# Fitting an antibody to a Campylobacter XRE family regulator

How does a binder meet a surface that mixes long, positively charged side chains with small alanines and exposed backbone? Charges need partners, methyl groups offer little to grip, and backbone hydrogen bonds demand precise geometry. An antibody Fv faces this problem on the helices and loops of an XRE family transcriptional regulator from Campylobacter.

Target sequence: MPGINYKDVLKEQLKDEEFKKEYDTLKDEFDLLNGLLKARNEANLTQASLAAKMGIKQSAVARIESGKLDIKYSTILSYLNACGKKIAII

Starting antibody: VH: EVQLVQSGAEVKKPGASVKVSCKASGYTFTDSAMHWVRQAPGQGLEWIGYIHPDDGETTYRRKFQGRVTMTADTSTSTVYMELSSLRSEDTAVYYCARLSNETMVLDYWGQGTLVTVSS VL: DVQVTQSPSSLSASVGDRVTITCRSSQSHKDIDGNDTLSWYLHKPGKAPQLLIYEASTRYSGVPDRFSGSGSGTDFTLTISSLQPEDFATYYCQQRDGLRLTFGQGTKVEIK

Predicted complex (target, then binder):
Amino acid sequence: MPGINYKDVLKEQLKDEEFKKEYDTLKDEFDLLNGLLKARNEANLTQASLAAKMGIKQSAVARIESGKLDIKYSTILSYLNACGKKIAII
Amino acid sequence: EVQLVQSGAEVKKPGASVKVSCKASGYTFTDSAMHWVRQAPGQGLEWIGYIHPDDGETTYRRKFQGRVTMTADTSTSTVYMELSSLRSEDTAVYYCARLSNETMVLDYWGQGTLVTVSS
Amino acid sequence: DVQVTQSPSSLSASVGDRVTITCRSSQSHKDIDGNDTLSWYLHKPGKAPQLLIYEASTRYSGVPDRFSGSGSGTDFTLTISSLQPEDFATYYCQQRDGLRLTFGQGTKVEIK
Repeated sequence: MPGINYKDVLKEQLKDEEFKKEYDTLKDEFDLLNGLLKARNEANLTQASLAAKMGIKQSAVARIESGKLDIKYSTILSYLNACGKKIAII
Repeated sequence: EVQLVQSGAEVKKPGASVKVSCKASGYTFTDSAMHWVRQAPGQGLEWIGYIHPDDGETTYRRKFQGRVTMTADTSTSTVYMELSSLRSEDTAVYYCARLSNETMVLDYWGQGTLVTVSS
Repeated sequence: DVQVTQSPSSLSASVGDRVTITCRSSQSHKDIDGNDTLSWYLHKPGKAPQLLIYEASTRYSGVPDRFSGSGSGTDFTLTISSLQPEDFATYYCQQRDGLRLTFGQGTKVEIK
């Protein structure tokens, strides 16, 4: 069987409107999580020191960054504000 | 083991300033906020404020705003609290205390520094 | 501004007595996990304060099980089920709002 390119399989599945909707939702969540990680890294903060600035447990920061915690909008803003970042709508 | 060791007792006159040190060991100094709490004779515990040692950012209780300055020296793992324009009611034992990043409580305290303000 | 009030301000008790101290906060504060951010400390003259209870009811490591905390929201209770000689001290509740701390005025427990 010839090698199958993951990108070719993904293109075919994205033609299904229901699959594409689920994929876009997951991609947006990963993009947000990567943006949070980038913000913390650019601020030179550890999970512990960011947690201290936010006034939450270090384990809560770890859960936010892993995507395991369904978090309030205010928590995302507090995270970014502690990193010296702001949210923009583009 | 976590230890917080404070500088020794001070006797000051009204209008002077005092600077109390708190040297931390046994944990990553920049991972936890350091709080200052005092107790005047016959009074309860009173929160003064905190400092984030990683960037020196501070927050003070409004009562102390303008008279208190907290600083941190990461090379020596030491925080300092300076209180200016001293009054007799500032006579107290001053404590530094670490806010745990695991439980968000003041789990380790310094031994206390007595500051006496008298004419 | 958060206000934290303890009751009573002082009490006299004998070894073996059950002691109850109440704490009322003007505002409810909970962490991201929904836990109350209310702690209890013990303070003896000449010593640093010691943590007893956090998150309203969680006993700190090494604290004897005769100490228990209860309550939620704005009303909290510390109970010492059978007072021991080493328990004569002043007790403080403490509310945390983010990184801002507010102590109650304290409850002095004296030997009768």

All structures and binding changes here are computed predictions, not measurements. Antibody residues carry H: (heavy) or L: (light) and are numbered sequentially along each chain; target residues have no prefix. Each step is made from, and compared with, the best design so far.

## Step 1: H:Asp31Leu

What happens when leucine replaces an aspartate in CDR-H1?

H:Asp31Leu weakens the modelled interaction. The aspartate hydrogen-bonds to Thr46 and rests against Ala48, whereas the leucine variant cannot be placed reliably. Leucine's side chain cannot form that bond, a plausible reason for the loss. Aspartate stays.

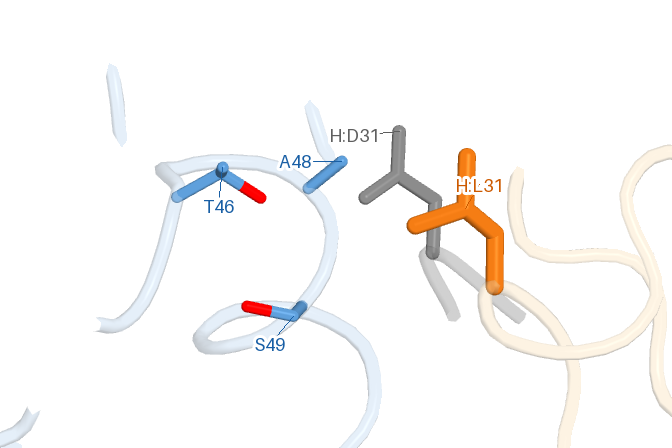
H:Asp31Leu beside Thr46, Ala48 and Ser49, with the old side chain gray, the new one orange and target residues blue. Only one of the repeated predictions is pictured each time, with dashes for its possible hydrogen bonds; a bond that most other predictions lack is treated as absent in the text.

## Step 2: H:Asp54His

How does histidine compare with aspartate in CDR-H2?

H:Asp54His brings a predicted gain and is carried forward. Aspartate only grazes Leu45, Ser49 and Lys53, while histidine settles against Leu45. A largely neutral ring probably suits this hydrophobic neighbour better than a carboxylate does.

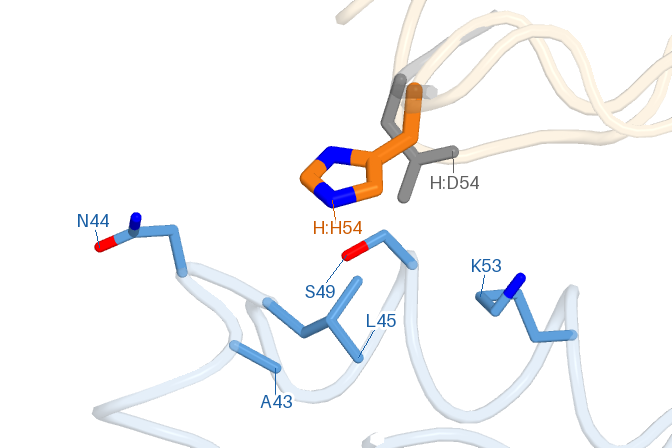
H:Asp54His with Ala43, Asn44, Leu45, Ser49 and Lys53.

## Step 3: L:Asn35Glu

What does an extra acid in CDR-L1 do?

L:Asn35Glu leaves the modelled interaction about the same and is not kept. Asparagine brushes Lys57, and glutamate makes no lasting target contact. Placing an acid near a lysine does not ensure a salt bridge.

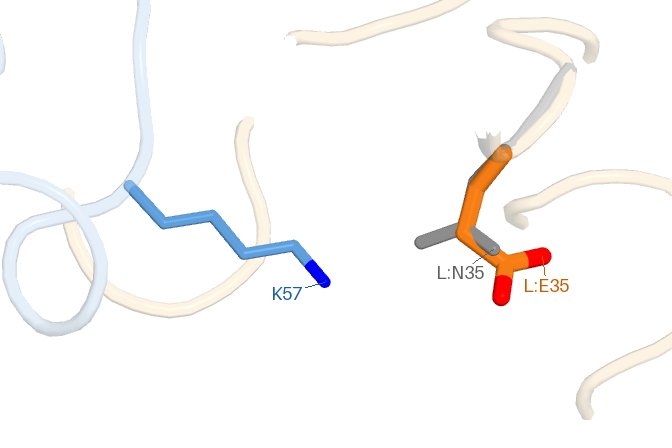
L:Asn35Glu shown with Lys57.

## Step 4: H:Thr103Ile

Does a more hydrophobic side chain matter at this CDR-H3 position?

H:Thr103Ile makes no appreciable difference to predicted binding, so threonine remains. Both residues merely skim Lys57, which suggests that the added hydrocarbon has little surface to cover.

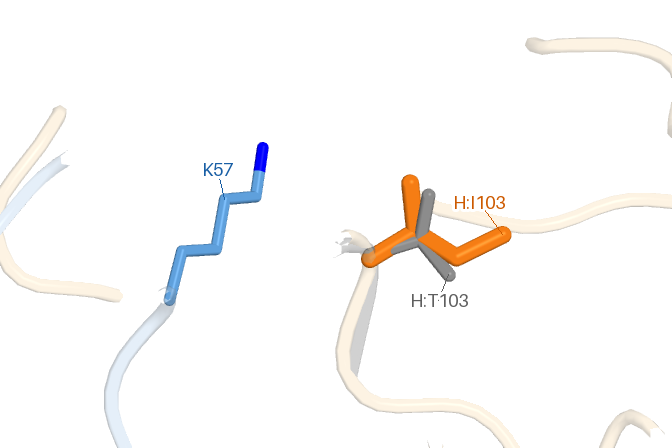
H:Thr103Ile near Lys57.

## Step 5: H:His52Leu/L:Ile32Glu

What follows from putting leucine in CDR-H2 and glutamate in CDR-L1 together?

With H:His52Leu/L:Ile32Glu, the modelled interaction gets stronger, and both mutations are kept. H:Leu52 lies against Ala52 and Lys53, as histidine did. L:Ile32 had only glancing contact with Ala60, Arg63 and Thr75, but glutamate fits against Ile56 and Ala60 and hydrogen-bonds to the Lys57 backbone. Its neighbours L:Asp31 and L:Asp33 also gain salt bridges to Lys57. This polar network may explain the gain, although neither mutation is tested alone here.

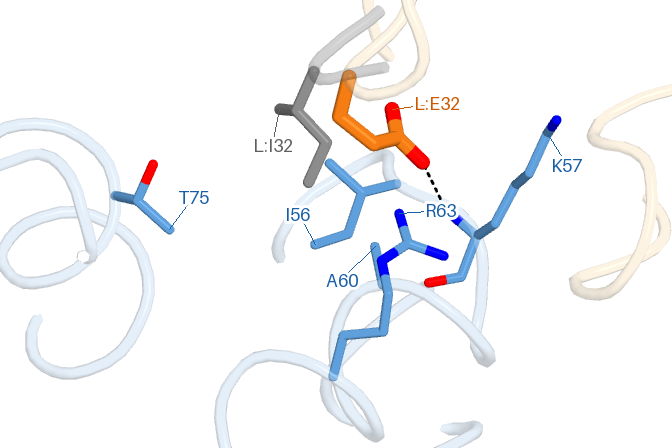
L:Ile32Glu among Ile56, Lys57, Ala60, Arg63 and Thr75.

## Step 6: H:Asn101Phe

How does an aromatic ring fare in place of this CDR-H3 asparagine?

H:Asn101Phe gives a predicted loss and is dropped. The main-chain hydrogen bond to the Gln58 backbone survives, and the ring adds packing against Ala51 and Ala52, but H:Met104 loses contact with Gly55. The ring's bulk may unsettle the rest of the loop.

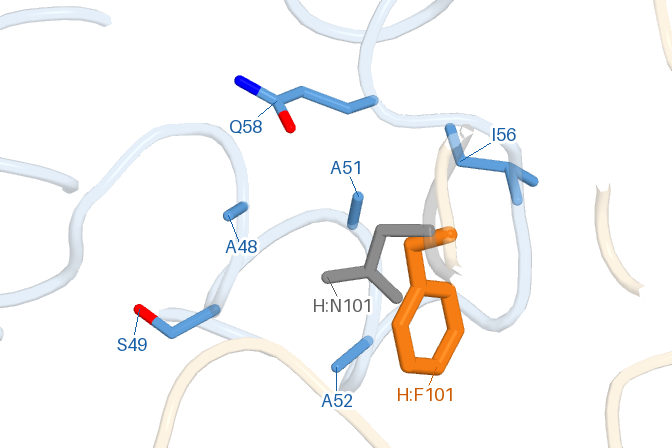
H:Asn101Phe with Ala48, Ala51, Ala52, Ile56 and Gln58.

## Step 7: H:Asn101Thr

What about threonine at the same position?

H:Asn101Thr strengthens the modelled interaction and joins the best design so far. Threonine keeps the backbone bond to Gln58 and reaches Ala51 and Ala52, as phenylalanine did, while H:Met104 stays on Gly55. A short, branched side chain seems to cover these alanines without crowding its neighbours.

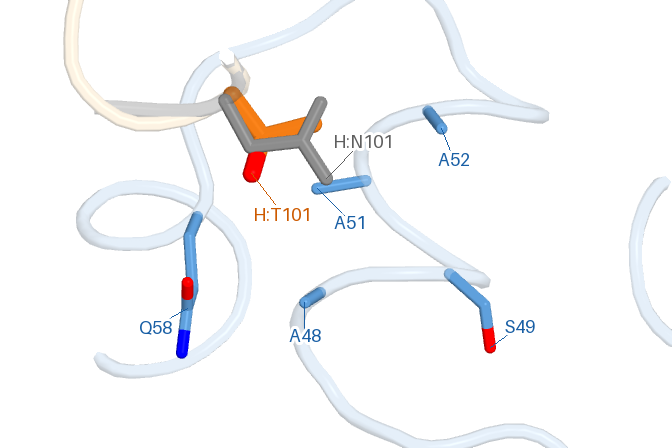
H:Asn101Thr with Ala48, Ser49, Ala51, Ala52 and Gln58.

## Step 8: H:Leu52His/H:Met104Phe

What if histidine returns to CDR-H2 while phenylalanine replaces the CDR-H3 methionine?

H:Leu52His/H:Met104Phe causes a large predicted loss, and neither mutation is kept. Histidine retains Lys53 but gives up Ala52. Methionine lay along Gly55, Ile56 and Lys57, whereas phenylalanine covers Ala52, Gly55 and Ile56. Although L:Leu99 gains contact with Lys53, H:Asp31 loses Thr46 and Ala48, and H:Thr101 loses Ala51.

Such scattered changes suggest that the whole antibody shifts. A rigid ring replacing a flexible chain could cause this, but the two mutations' effects cannot be separated.

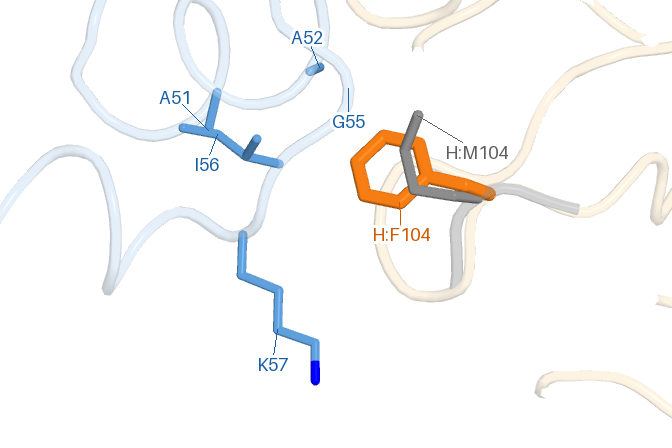
H:Met104Phe with Ala51, Ala52, Gly55, Ile56 and Lys57, the previous binder superimposed on the new pose.

## Step 9: H:Glu102Thr

What is the effect of removing a negative charge from CDR-H3?

Predicted binding holds roughly steady with H:Glu102Thr, which is not adopted. Either residue makes only marginal contact with Lys57, so there is no salt bridge to lose.

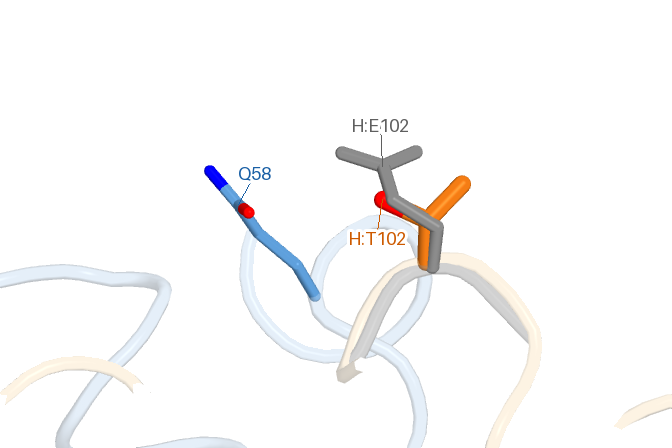
H:Glu102Thr shown with Gln58.

## Step 10: L:Glu55Asp

Does the length of this CDR-L2 acid matter?

L:Glu55Asp yields neither a clear predicted gain nor a loss, and glutamate stays. The shorter acid still forms a salt bridge with Lys57. Elsewhere, L:Asp33 loses its bridge to that lysine and H:Thr101 gains a hydrogen bond to Gln58, changes that may offset each other.

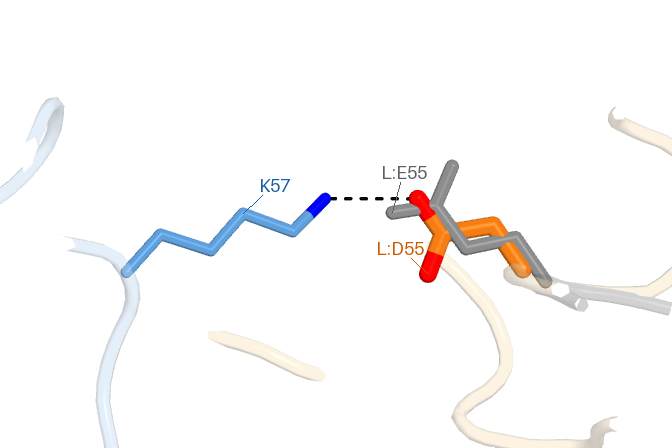
L:Glu55Asp beside Lys57.

## Step 11: H:Glu57Asp

How does the same shortening play out in CDR-H2?

After H:Glu57Asp, the modelled interaction is essentially unchanged, and the mutation is set aside. Glutamate forms a salt bridge with Lys53, while aspartate has no stable target contact, so the contacts alone do not explain the result. Perhaps H:Asp55, which also pairs with Lys53, suffices.

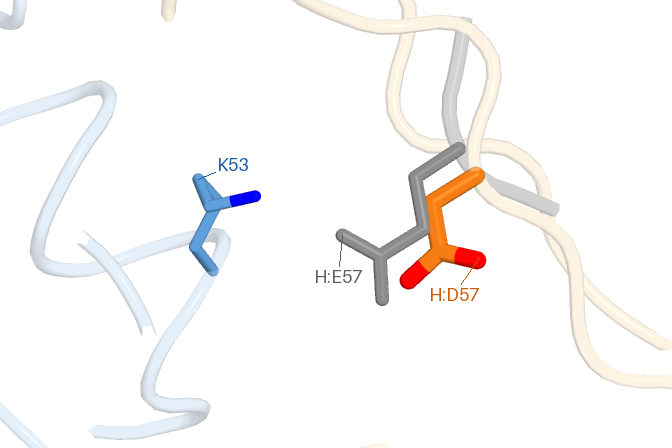
H:Glu57Asp shown with Lys53.

## Step 12: H:Thr101Trp

What does tryptophan do in place of this CDR-H3 threonine?

The modelled interaction gets weaker with H:Thr101Trp, so threonine is retained. The backbone bond to Gln58 persists, but packing moves from Ala51 and Ala52 to Ala48 and Gln58. Together with the phenylalanine result, this suggests that large rings fit poorly here.

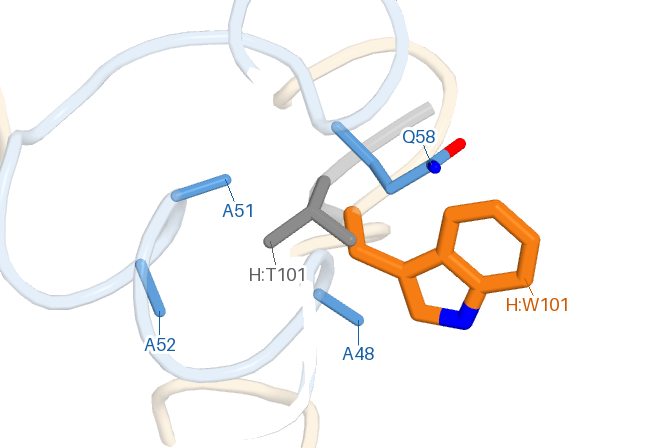
H:Thr101Trp among Ala48, Ala51, Ala52 and Gln58.

## Step 13: H:Asp31Ser/L:Leu99Glu

What comes of removing an acid from CDR-H1 and adding one to CDR-L3?

H:Asp31Ser/L:Leu99Glu produces a predicted loss and is discarded. Serine lacks aspartate's hydrogen bond to Thr46 and only brushes Ala48, Ser49 and Ala52. L:Leu99 rested on Gly55, but glutamate finds no consistent partner. Either mutation could be responsible, though step 1 also points to a role for H:Asp31.

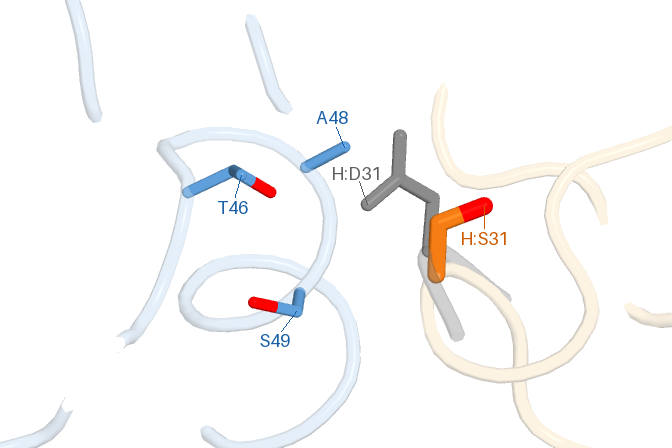
H:Asp31Ser beside Thr46, Ala48 and Ser49.

## Step 14: H:Leu99Ala

What happens when a leucine in CDR-H3 is trimmed to alanine?

H:Leu99Ala is about neutral for predicted binding and is not carried forward. Neither residue holds a target contact, yet others rearrange. H:Thr101 trades Ala51 and Ala52 for Ala48 and another hydrogen bond to Gln58. H:His54 gains packing against Ser49 but loses the hydrogen bond to the Asn44 backbone that it makes in the best design so far. These indirect effects may cancel.

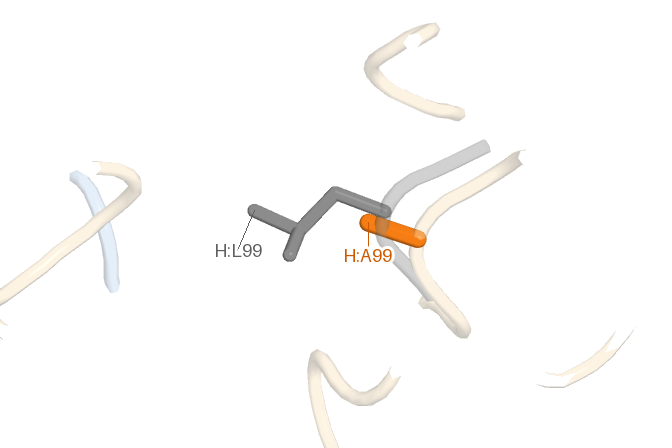
H:Leu99Ala, with no target residue near enough to draw.

## Step 15: L:Asp31Tyr

How does tyrosine compare with aspartate in CDR-L1?

L:Asp31Tyr makes the modelled interaction weaker, so aspartate remains. Tyrosine leans against Lys57 where aspartate formed a salt bridge. L:Glu32 also loses its bond to the Lys57 backbone, and L:Asp33 its bridge to Arg63, suggesting that these three acids work as a unit.

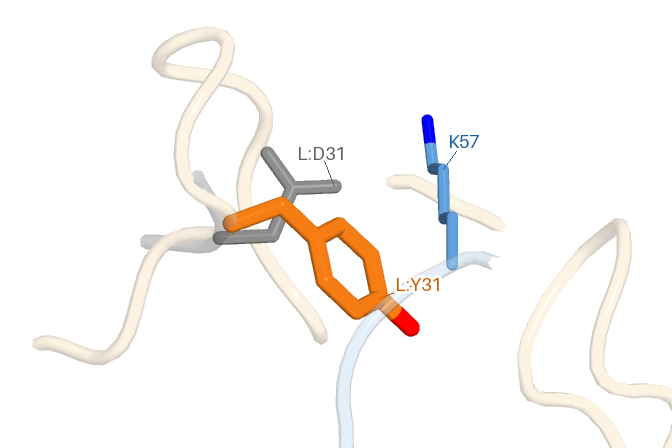
L:Asp31Tyr beside Lys57.

## The best design and what the target favors

The best design overall comes from step 7 and carries H:His52Leu/H:Asp54His/H:Asn101Thr/L:Ile32Glu. It shows a large predicted gain over the start, and its interface is modelled with confidence.

Final antibody: VH: EVQLVQSGAEVKKPGASVKVSCKASGYTFTDSAMHWVRQAPGQGLEWIGYILPHDGETTYRRKFQGRVTMTADTSTSTVYMELSSLRSEDTAVYYCARLSTETMVLDYWGQGTLVTVSS VL: DVQVTQSPSSLSASVGDRVTITCRSSQSHKDEDGNDTLSWYLHKPGKAPQLLIYEASTRYSGVPDRFSGSGSGTDFTLTISSLQPEDFATYYCQQRDGLRLTFGQGTKVEIK

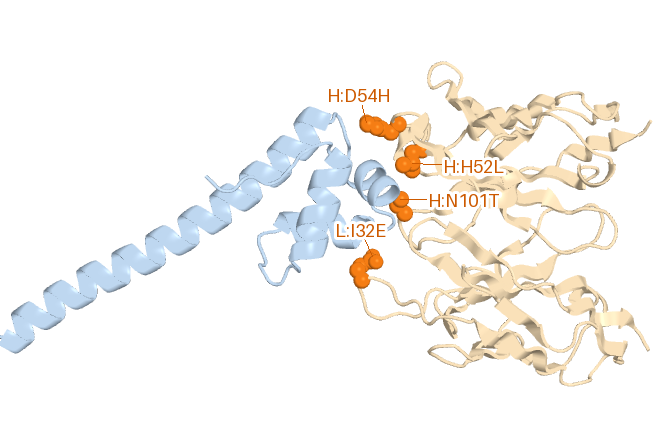
The final complex, with the target pale blue, the binder pale orange and side chains that differ from the start as orange spheres.

The predictions favor acids positioned to meet specific partners. L:Asp31, L:Asp33 and L:Glu55 pair with Lys57, L:Glu32 bonds to its backbone, and L:Asp33 also reaches Arg63. H:Asp31 hydrogen-bonds to Thr46. H:Asp55 and H:Glu57 pair with Lys53, although the latter bridge appears dispensable.

Between the charges, they favor moderately sized side chains that pack closely: H:Thr101 on Ala51 and Ala52, H:Leu52 on Ala52 and Lys53, and H:His54 on Leu45. Flexible H:Met104 follows the loop from Gly55 to Lys57, while L:Leu99 covers Gly55 and L:Arg96 bonds to its backbone.

The predictions argue against large aromatic rings in place of H:Thr101 and possibly H:Met104, and against giving up H:Asp31 or L:Asp31. Changing charge or hydrophobicity at the fringe offers little predicted benefit unless the new side chain actually engages the target.